Substitutions in a Nanobody Directed at a DUF427 Protein

The target is a DUF427 domain-containing protein from Alphaproteobacteria.

Target sequence: MQGGKQPGPDHPITLEPTNSKVIVRIGSTIVAESSDALLLRETSHQPVFYIPRSDVMMDCLKRSATRTHCPYKGDASYFSVDGGTKDIAWSYVDPFDHMNAIKAYLAFYPDRVDAIETVPM

Starting nanobody, numbered sequentially like the target: QVQLVESGGGVVQAGGSLRLSCAASGSSVSILKMAWYRQAPGNVRRLVAAIRVGGGEINYEDSVRGRFTISRDNAENTVSLQMNSLKPEDTAIYYCNVSTYNPSRLSYYSSWGQGTQVTVSS

This is the structural model for those sequences.
Amino acid sequence: MQGGKQPGPDHPITLEPTNSKVIVRIGSTIVAESSDALLLRETSHQPVFYIPRSDVMMDCLKRSATRTHCPYKGDASYFSVDGGTKDIAWSYVDPFDHMNAIKAYLAFYPDRVDAIETVPM
Amino acid sequence: QVQLVESGGGVVQAGGSLRLSCAASGSSVSILKMAWYRQAPGNVRRLVAAIRVGGGEINYEDSVRGRFTISRDNAENTVSLQMNSLKPEDTAIYYCNVSTYNPSRLSYYSSWGQGTQVTVSS
């Protein structure tokens, strides 16, 4: 999608591949497991892993009606645990062009899952 | 890798008060959020109140708003839940929950206490 604010010195955003496997768990269930996650760093926020949708157990998730807007990334859609915790993950299905690398990837709220762990490869 | 020690549960009559406390300890991690959840028999565990570290944002479940107050002691890494005007519907096991971030491992963890029973008699 065209438009959106460009990241810059006042609001830096970086994306980089990981050298690690990223695992997201709820209880004993692995809901995502990826060696292809992107690490997003944004200004002073904690780092966020964006995980390819193919590496997420999408059958465990249900699309939510929740929507938000980021001036730098675009419109986010949300996913809940089917029969469980609401809005544990978000995704930019049509991000601004400068954020195309995370298109349709999922990111998880660390306080709404039991772990987001890195494992060296 | 955060250890949690909960206290303050018990039996109280409707309209009464209880104060729950949870002390968090552990090394080399940043606490992001401290929270209380509760689980009534036959139900899923549900959020009661949460407080974010740093910005101080507080969230309450609608049914406890105005009756319960969550607070955090910065020096002790202790979260408390002051529960006033208790109702029989508040009867549940209450769990302390702490979300942490380990920057050297780029890893996020959620830790739970063992739970403390709160029983409100009518």
């Amino acid at each position: 999608m065209q438009g959106g604010k460009q990241p810059g010195p006042d609001h830096p955003i970086t994306l980089e591949p990981t050298n690690s496997k990223v695992i997201v768990r709820i209880g004993s269930t692995i809901v995502a497991e990826s060696s292809d996650a992107l690490l997003l760093r944004e200004t002073s926020h904690q780092p966020v892993f964006y995980i390819p949708r193919s590496d997420v157990m999408m059958d465990c998730l249900k699309r939510s009606a929740t929507r938000t807007h980021c001036p730098y990334k675009g419109d986010a859609s949300y996913f809940s645990v089917d029969g469980g915790t609401k809005d544990i993950a978000w995704s930019y299905v049509d991000p601004f062009d400068h954020m195309n690398a995370i298109k349709a990837y999922l990111a998880f709220y660390p306080d709404r899952v039991d772990a987001i762990e890195t494992v060296p490869m | 890798q955060v250890q949690l020690v909960e206290s303050g549960g018990g039996v109280v009559q409707a309209g009464g008060s209880l104060r729950l406390s949870c002390a968090a300890s552990g090394s080399s991690v940043s606490i992001l959020k401290m929270a209380w959840y509760r689980q009534a028999p036959g139900n899923v565990r549900r959020l009661v109140a949460a407080i974010r570290v740093g910005g101080g944002e507080i969230n309450y479940e609608d049914s406890v708003r105005g009756r319960f107050t969550i607070s955090r002691d910065n020096a002790e890494n202790t979260v408390s839940l002051q529960m006033n005007s208790l109702k029989p519907e508040d009867t549940a096991i209450y769990y302390c929950n702490v979300s942490t971030y380990n920057p050297s491992r780029l890893s996020y963890y959620s830790s739970w206490g063992q739970g403390t029973q709160v029983t409100v008699s009518s």

All structures and effects described here are computed predictions, and none has been tested in an experiment.

The first variant makes the substitution K33E in the starting binder, which serves as the parent until a variant improves on it. K33, in CDR1, lies against target D111 and forms a salt bridge with it. Introduced into the binder, K33E gives a predicted affinity that is severely compromised. No reliable bound arrangement emerges, probably because an attraction has been replaced by repulsion between two carboxylates.

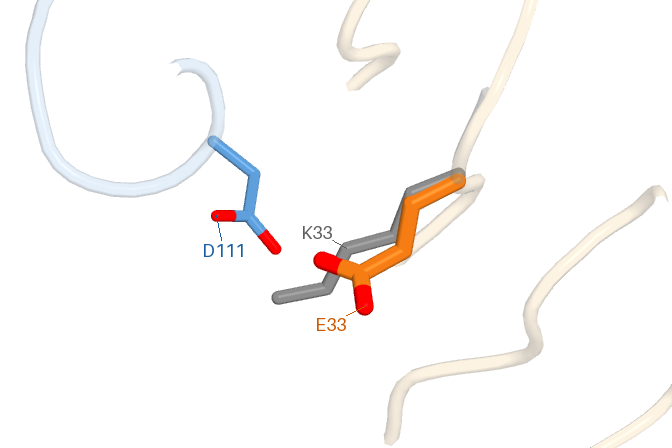
K33E near target D111, overlaid on the parent's pose, with the old side chain gray, the new one orange and target residues blue. These views use one predicted model apiece and draw its polar contacts as dashes; the text follows the consensus of the predictions, so the two can differ.

V53T+L106G alters two loops. V53, in CDR2, has no consistent contact with the target, while L106, in CDR3, rests on target F49. Carrying both substitutions, the binder is predicted to bind far less readily, and its placement becomes uncertain. Glycine removes a hydrophobic contact and may loosen the loop, but this variant cannot separate those effects from that of V53T.

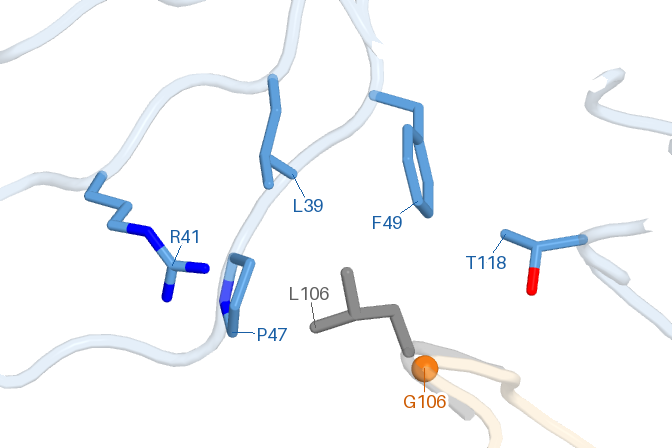
L106G with target L39, R41, P47, F49 and T118.

L32S replaces a CDR1 leucine that lies against target Q46. Following this substitution, the modelled complex shows impaired binding. The binder has no well-defined position, and a plausible explanation is that serine is too short and polar to cover the glutamine as leucine does.

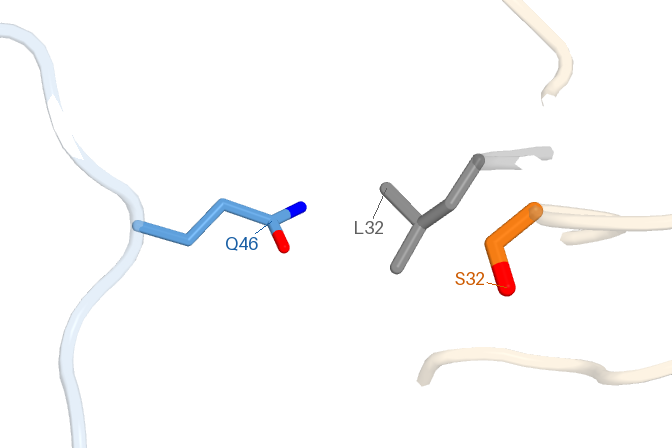
L32S beside target Q46.

Y109T changes a CDR3 tyrosine that lies across target A115 and E117 and hydrogen bonds to the latter. If you make this substitution, predicted binding goes down. The docking is again uncertain. Threonine keeps a hydroxyl but probably lacks the reach to replace the tyrosine's contacts along this target strand.

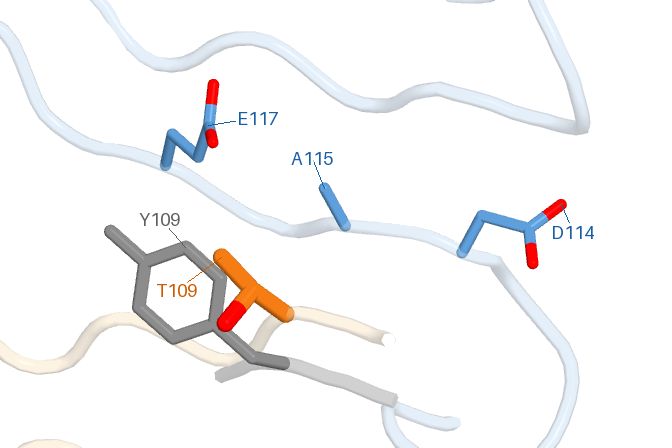
Y109T with target D114, A115 and E117.

S99H enlarges a CDR3 residue that touches target D111. With it in place, predicted binding is about the same as for the parent. Histidine still contacts D111, while binder L106 gains contact with target L39 and binder S107 a hydrogen bond to target T118. The site evidently has room for a larger residue, but these additions bring no clear gain, and the parent is retained.

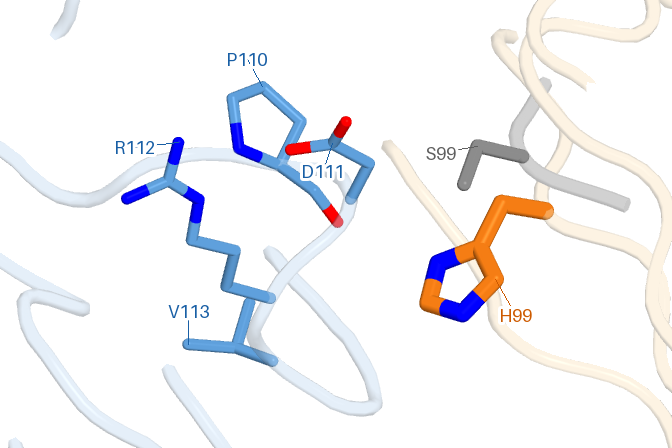
S99H with target P110, D111, R112 and V113.

S99L puts an aliphatic side chain in place of the same serine next to target D111. For binding to the target, it is predicted to be beneficial. Leucine reaches target P110 as well as D111, and the nonpolar proline ring is a suitable partner, which may explain why leucine helps where histidine does not. Binder R105 also gains a hydrogen bond to the backbone of target T118, although K33 packs less closely against D111. This variant becomes the parent.

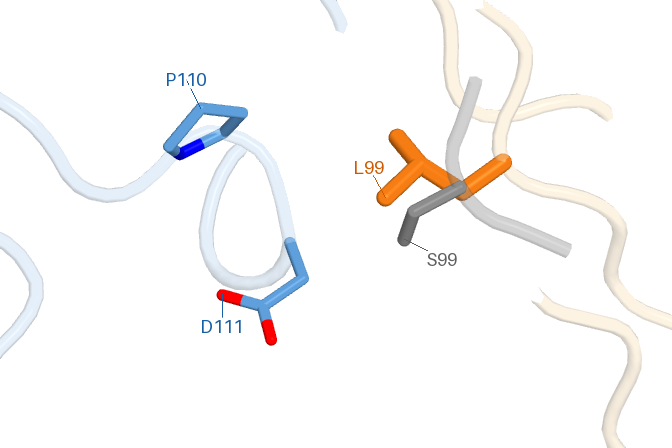
S99L beside target P110 and D111.

Y109N+S110N changes neighbors in CDR3. Y109 covers target A115 and E117, and S110 lies against target D114, sharing a backbone hydrogen bond with it. Introduced together, the substitutions give an improved predicted affinity. N109 only grazes target R25, D114 and A115, and binder S107 loses its hydrogen bond to the T118 backbone. N110, however, keeps the D114 contacts and adds hydrogen bonds to the backbone of target P110 and V113. Its amide may therefore outweigh the loss of the tyrosine, though neither substitution is tested alone. Both are carried forward.

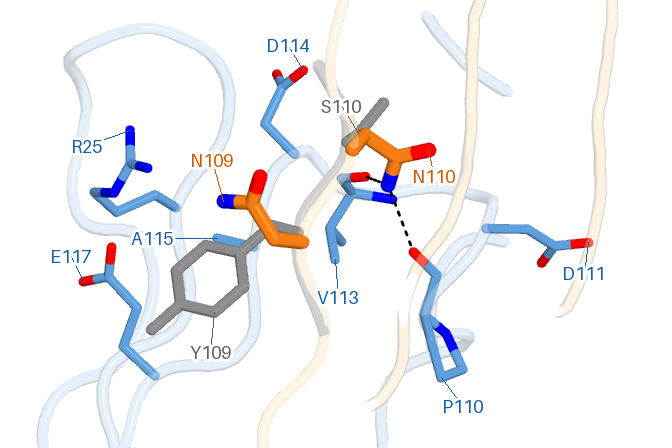
Y109N+S110N with target R25, P110, D111, V113, D114, A115 and E117.

Y101H+L106A shrinks two CDR3 residues. In the parent, Y101 contacts target Q46, and L106 contacts target L39 and F49. With this pair, the binder is expected to bind much less readily, and no dependable pose is found. Both substitutions reduce the nonpolar surface offered to the target, and either or both could be responsible.

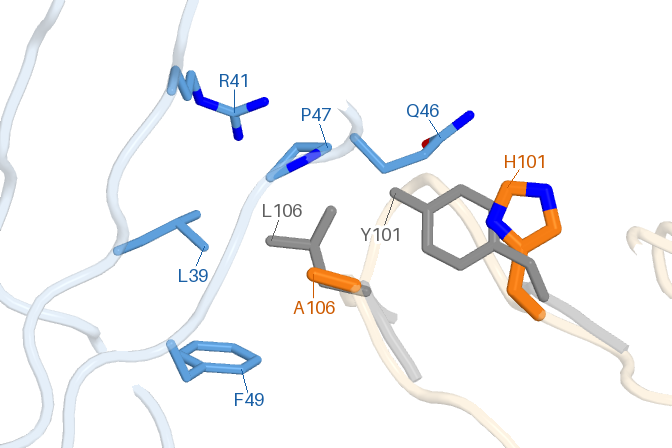
Y101H+L106A with target L39, R41, Q46, P47 and F49.

L99Y+Y108Q replaces the leucine against target P110 and D111 along with a well-connected CDR3 tyrosine. Y108 touches target P110 and I116, hydrogen bonds to the backbone of P47, and pairs its own backbone with that of I116. Following these substitutions, the modelled complex shows greatly impaired binding and no settled geometry. Glutamine may fail to fill the space of the aromatic ring, and tyrosine may crowd position 99, but their shares of the loss are unknown.

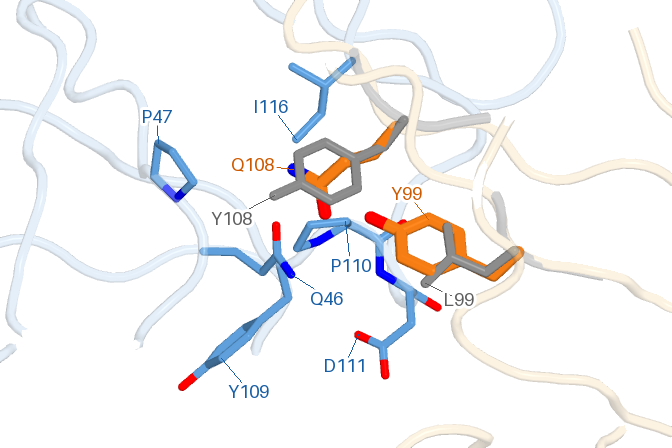
L99Y+Y108Q overlaid on the parent's pose, with target Q46, P47, Y109, P110, D111 and I116.

R52W replaces a CDR2 arginine that forms a salt bridge with target D111. If you make this substitution, predicted binding goes up. Tryptophan lies against D111 without the bridge, and binder R105 loses a contact with target P120. The contacts do not readily explain the gain, although broad packing may be worth more than another positive charge when K33 already pairs with the aspartate. R52W joins the parent.

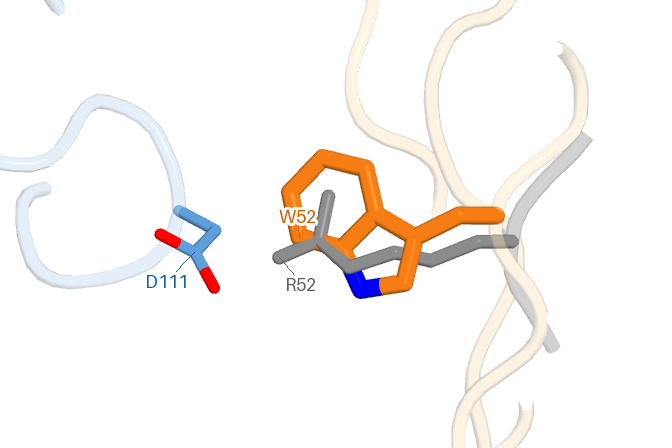
R52W beside target D111.

L106G, now on its own, removes the side chain that contacts target L39 and F49. With it in place, predicted binding is weaker than for the parent. Glycine only brushes target F49 and T118, and binder Y101 loses contact with target Q46. Leucine probably both covers a hydrophobic patch and steadies the loop, which fits the earlier variants that shortened it.

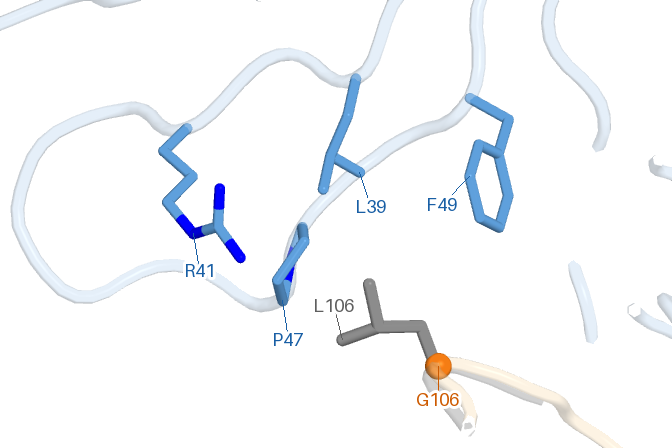
L106G with target L39, R41, P47 and F49.

Y101S removes the aromatic ring that rests on target Q46. For binding to the target, the substitution is predicted to be harmful. Serine makes no lasting contact, and binder N110 packs less against target D114. A small hydroxyl-bearing side chain apparently cannot stand in for the ring.

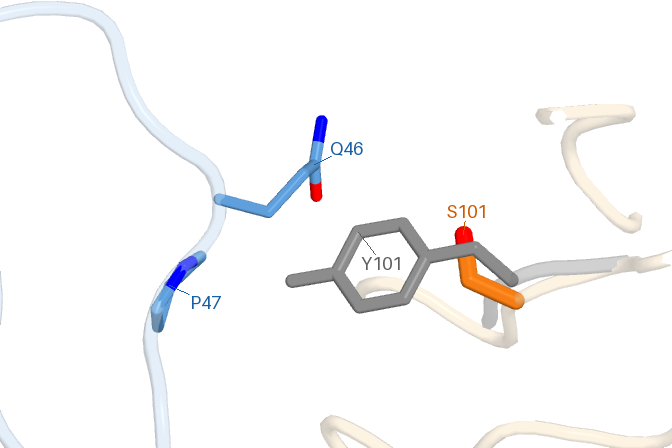
Y101S near target Q46 and P47.

K33S exchanges the lysine paired with target D111 for a short, neutral residue. Introduced into the binder, it gives a predicted affinity that is compromised. Serine has no stable contact with the target. Taken with the larger loss for K33E in the starting binder, this suggests that the positive charge is useful in itself and that reversing it costs more than removing it.

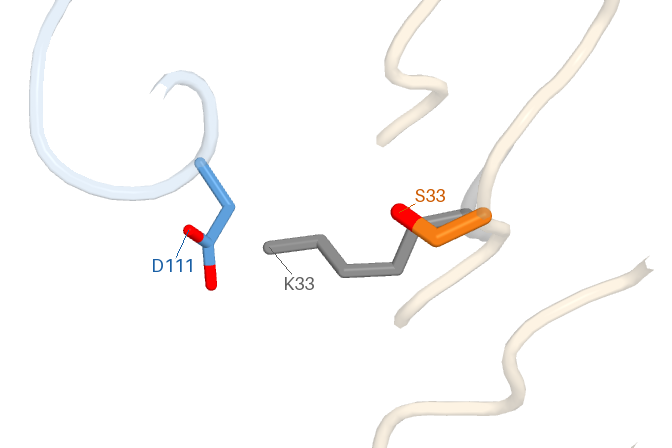
K33S near target D111.

Y101R substitutes a long, charged side chain for the tyrosine against target Q46. Bearing it, the binder is predicted to bind far less readily. Arginine does hydrogen bond to Q46, and binder S107 gains contact with target E117. The new contacts do not account for the loss, but the site may prefer a flat, largely nonpolar ring to a flexible cation.

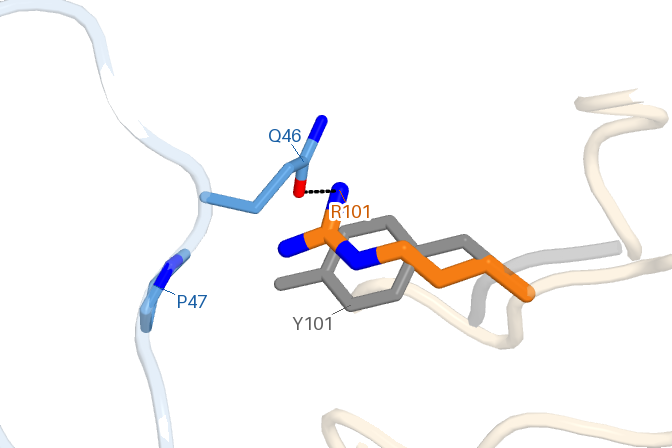
Y101R beside target Q46 and P47.

K33R+Y101F makes conservative changes to the lysine bridging target D111 and the tyrosine touching target Q46. Following these substitutions, the modelled complex shows improved binding. R33 preserves the salt bridge and packing, while F101 rests on target P47. Binder Y108 now touches Q46, and N110 adds a hydrogen bond to the D114 backbone, although L106 loses contact with L39. Keeping the charge and the ring while adjusting their fit may explain the gain, which cannot be assigned to either substitution alone. Both are kept.

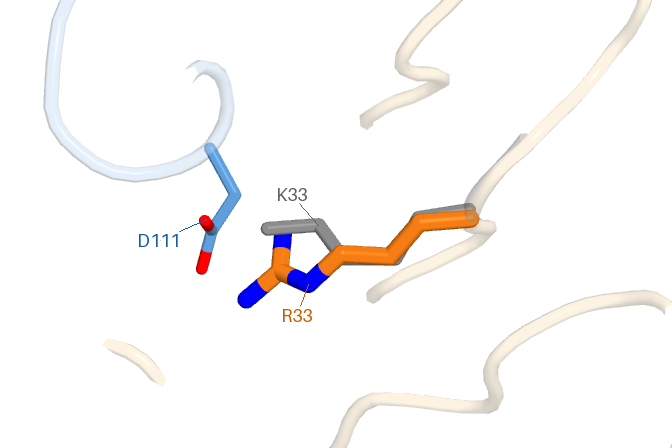
K33R beside target D111.

This last variant, K33R+R52W+S99L+Y101F+Y109N+S110N relative to the start, is the best overall. It is predicted to bind far better than the starting nanobody, with a confidently modelled interface.

Final sequence: QVQLVESGGGVVQAGGSLRLSCAASGSSVSILRMAWYRQAPGNVRRLVAAIWVGGGEINYEDSVRGRFTISRDNAENTVSLQMNSLKPEDTAIYYCNVLTFNPSRLSYNNSWGQGTQVTVSS

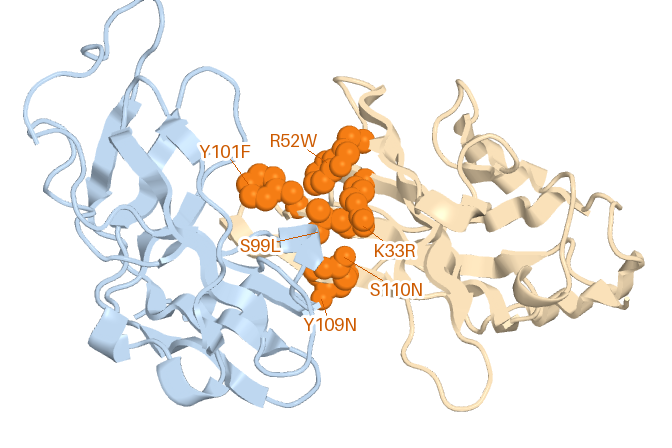
The final complex, with the target pale blue, the binder pale orange and side chains that differ from the start as orange spheres.

Against this target, the predictions favor a long, positively charged side chain at binder position 33 to pair with target D111, accompanied by tryptophan at 52 and by leucine at 99, which also reaches target P110. They favor hydrophobic cover for target Q46, P47 and F49, supplied by leucine at 32, phenylalanine or tyrosine at 101 and leucine at 106. CDR3 also grips the target's backbone, through R105 at T118, Y108 at P47 and I116, and N110 at P110, V113 and D114. These residues appear worth keeping, though none is varied alone.

The predictions disfavor an acidic or small neutral residue at 33, serine at 32, serine or arginine at 101, and glycine at 106. Shortening Y109 to threonine is also unfavorable, and asparagine there is supported only in the company of N110.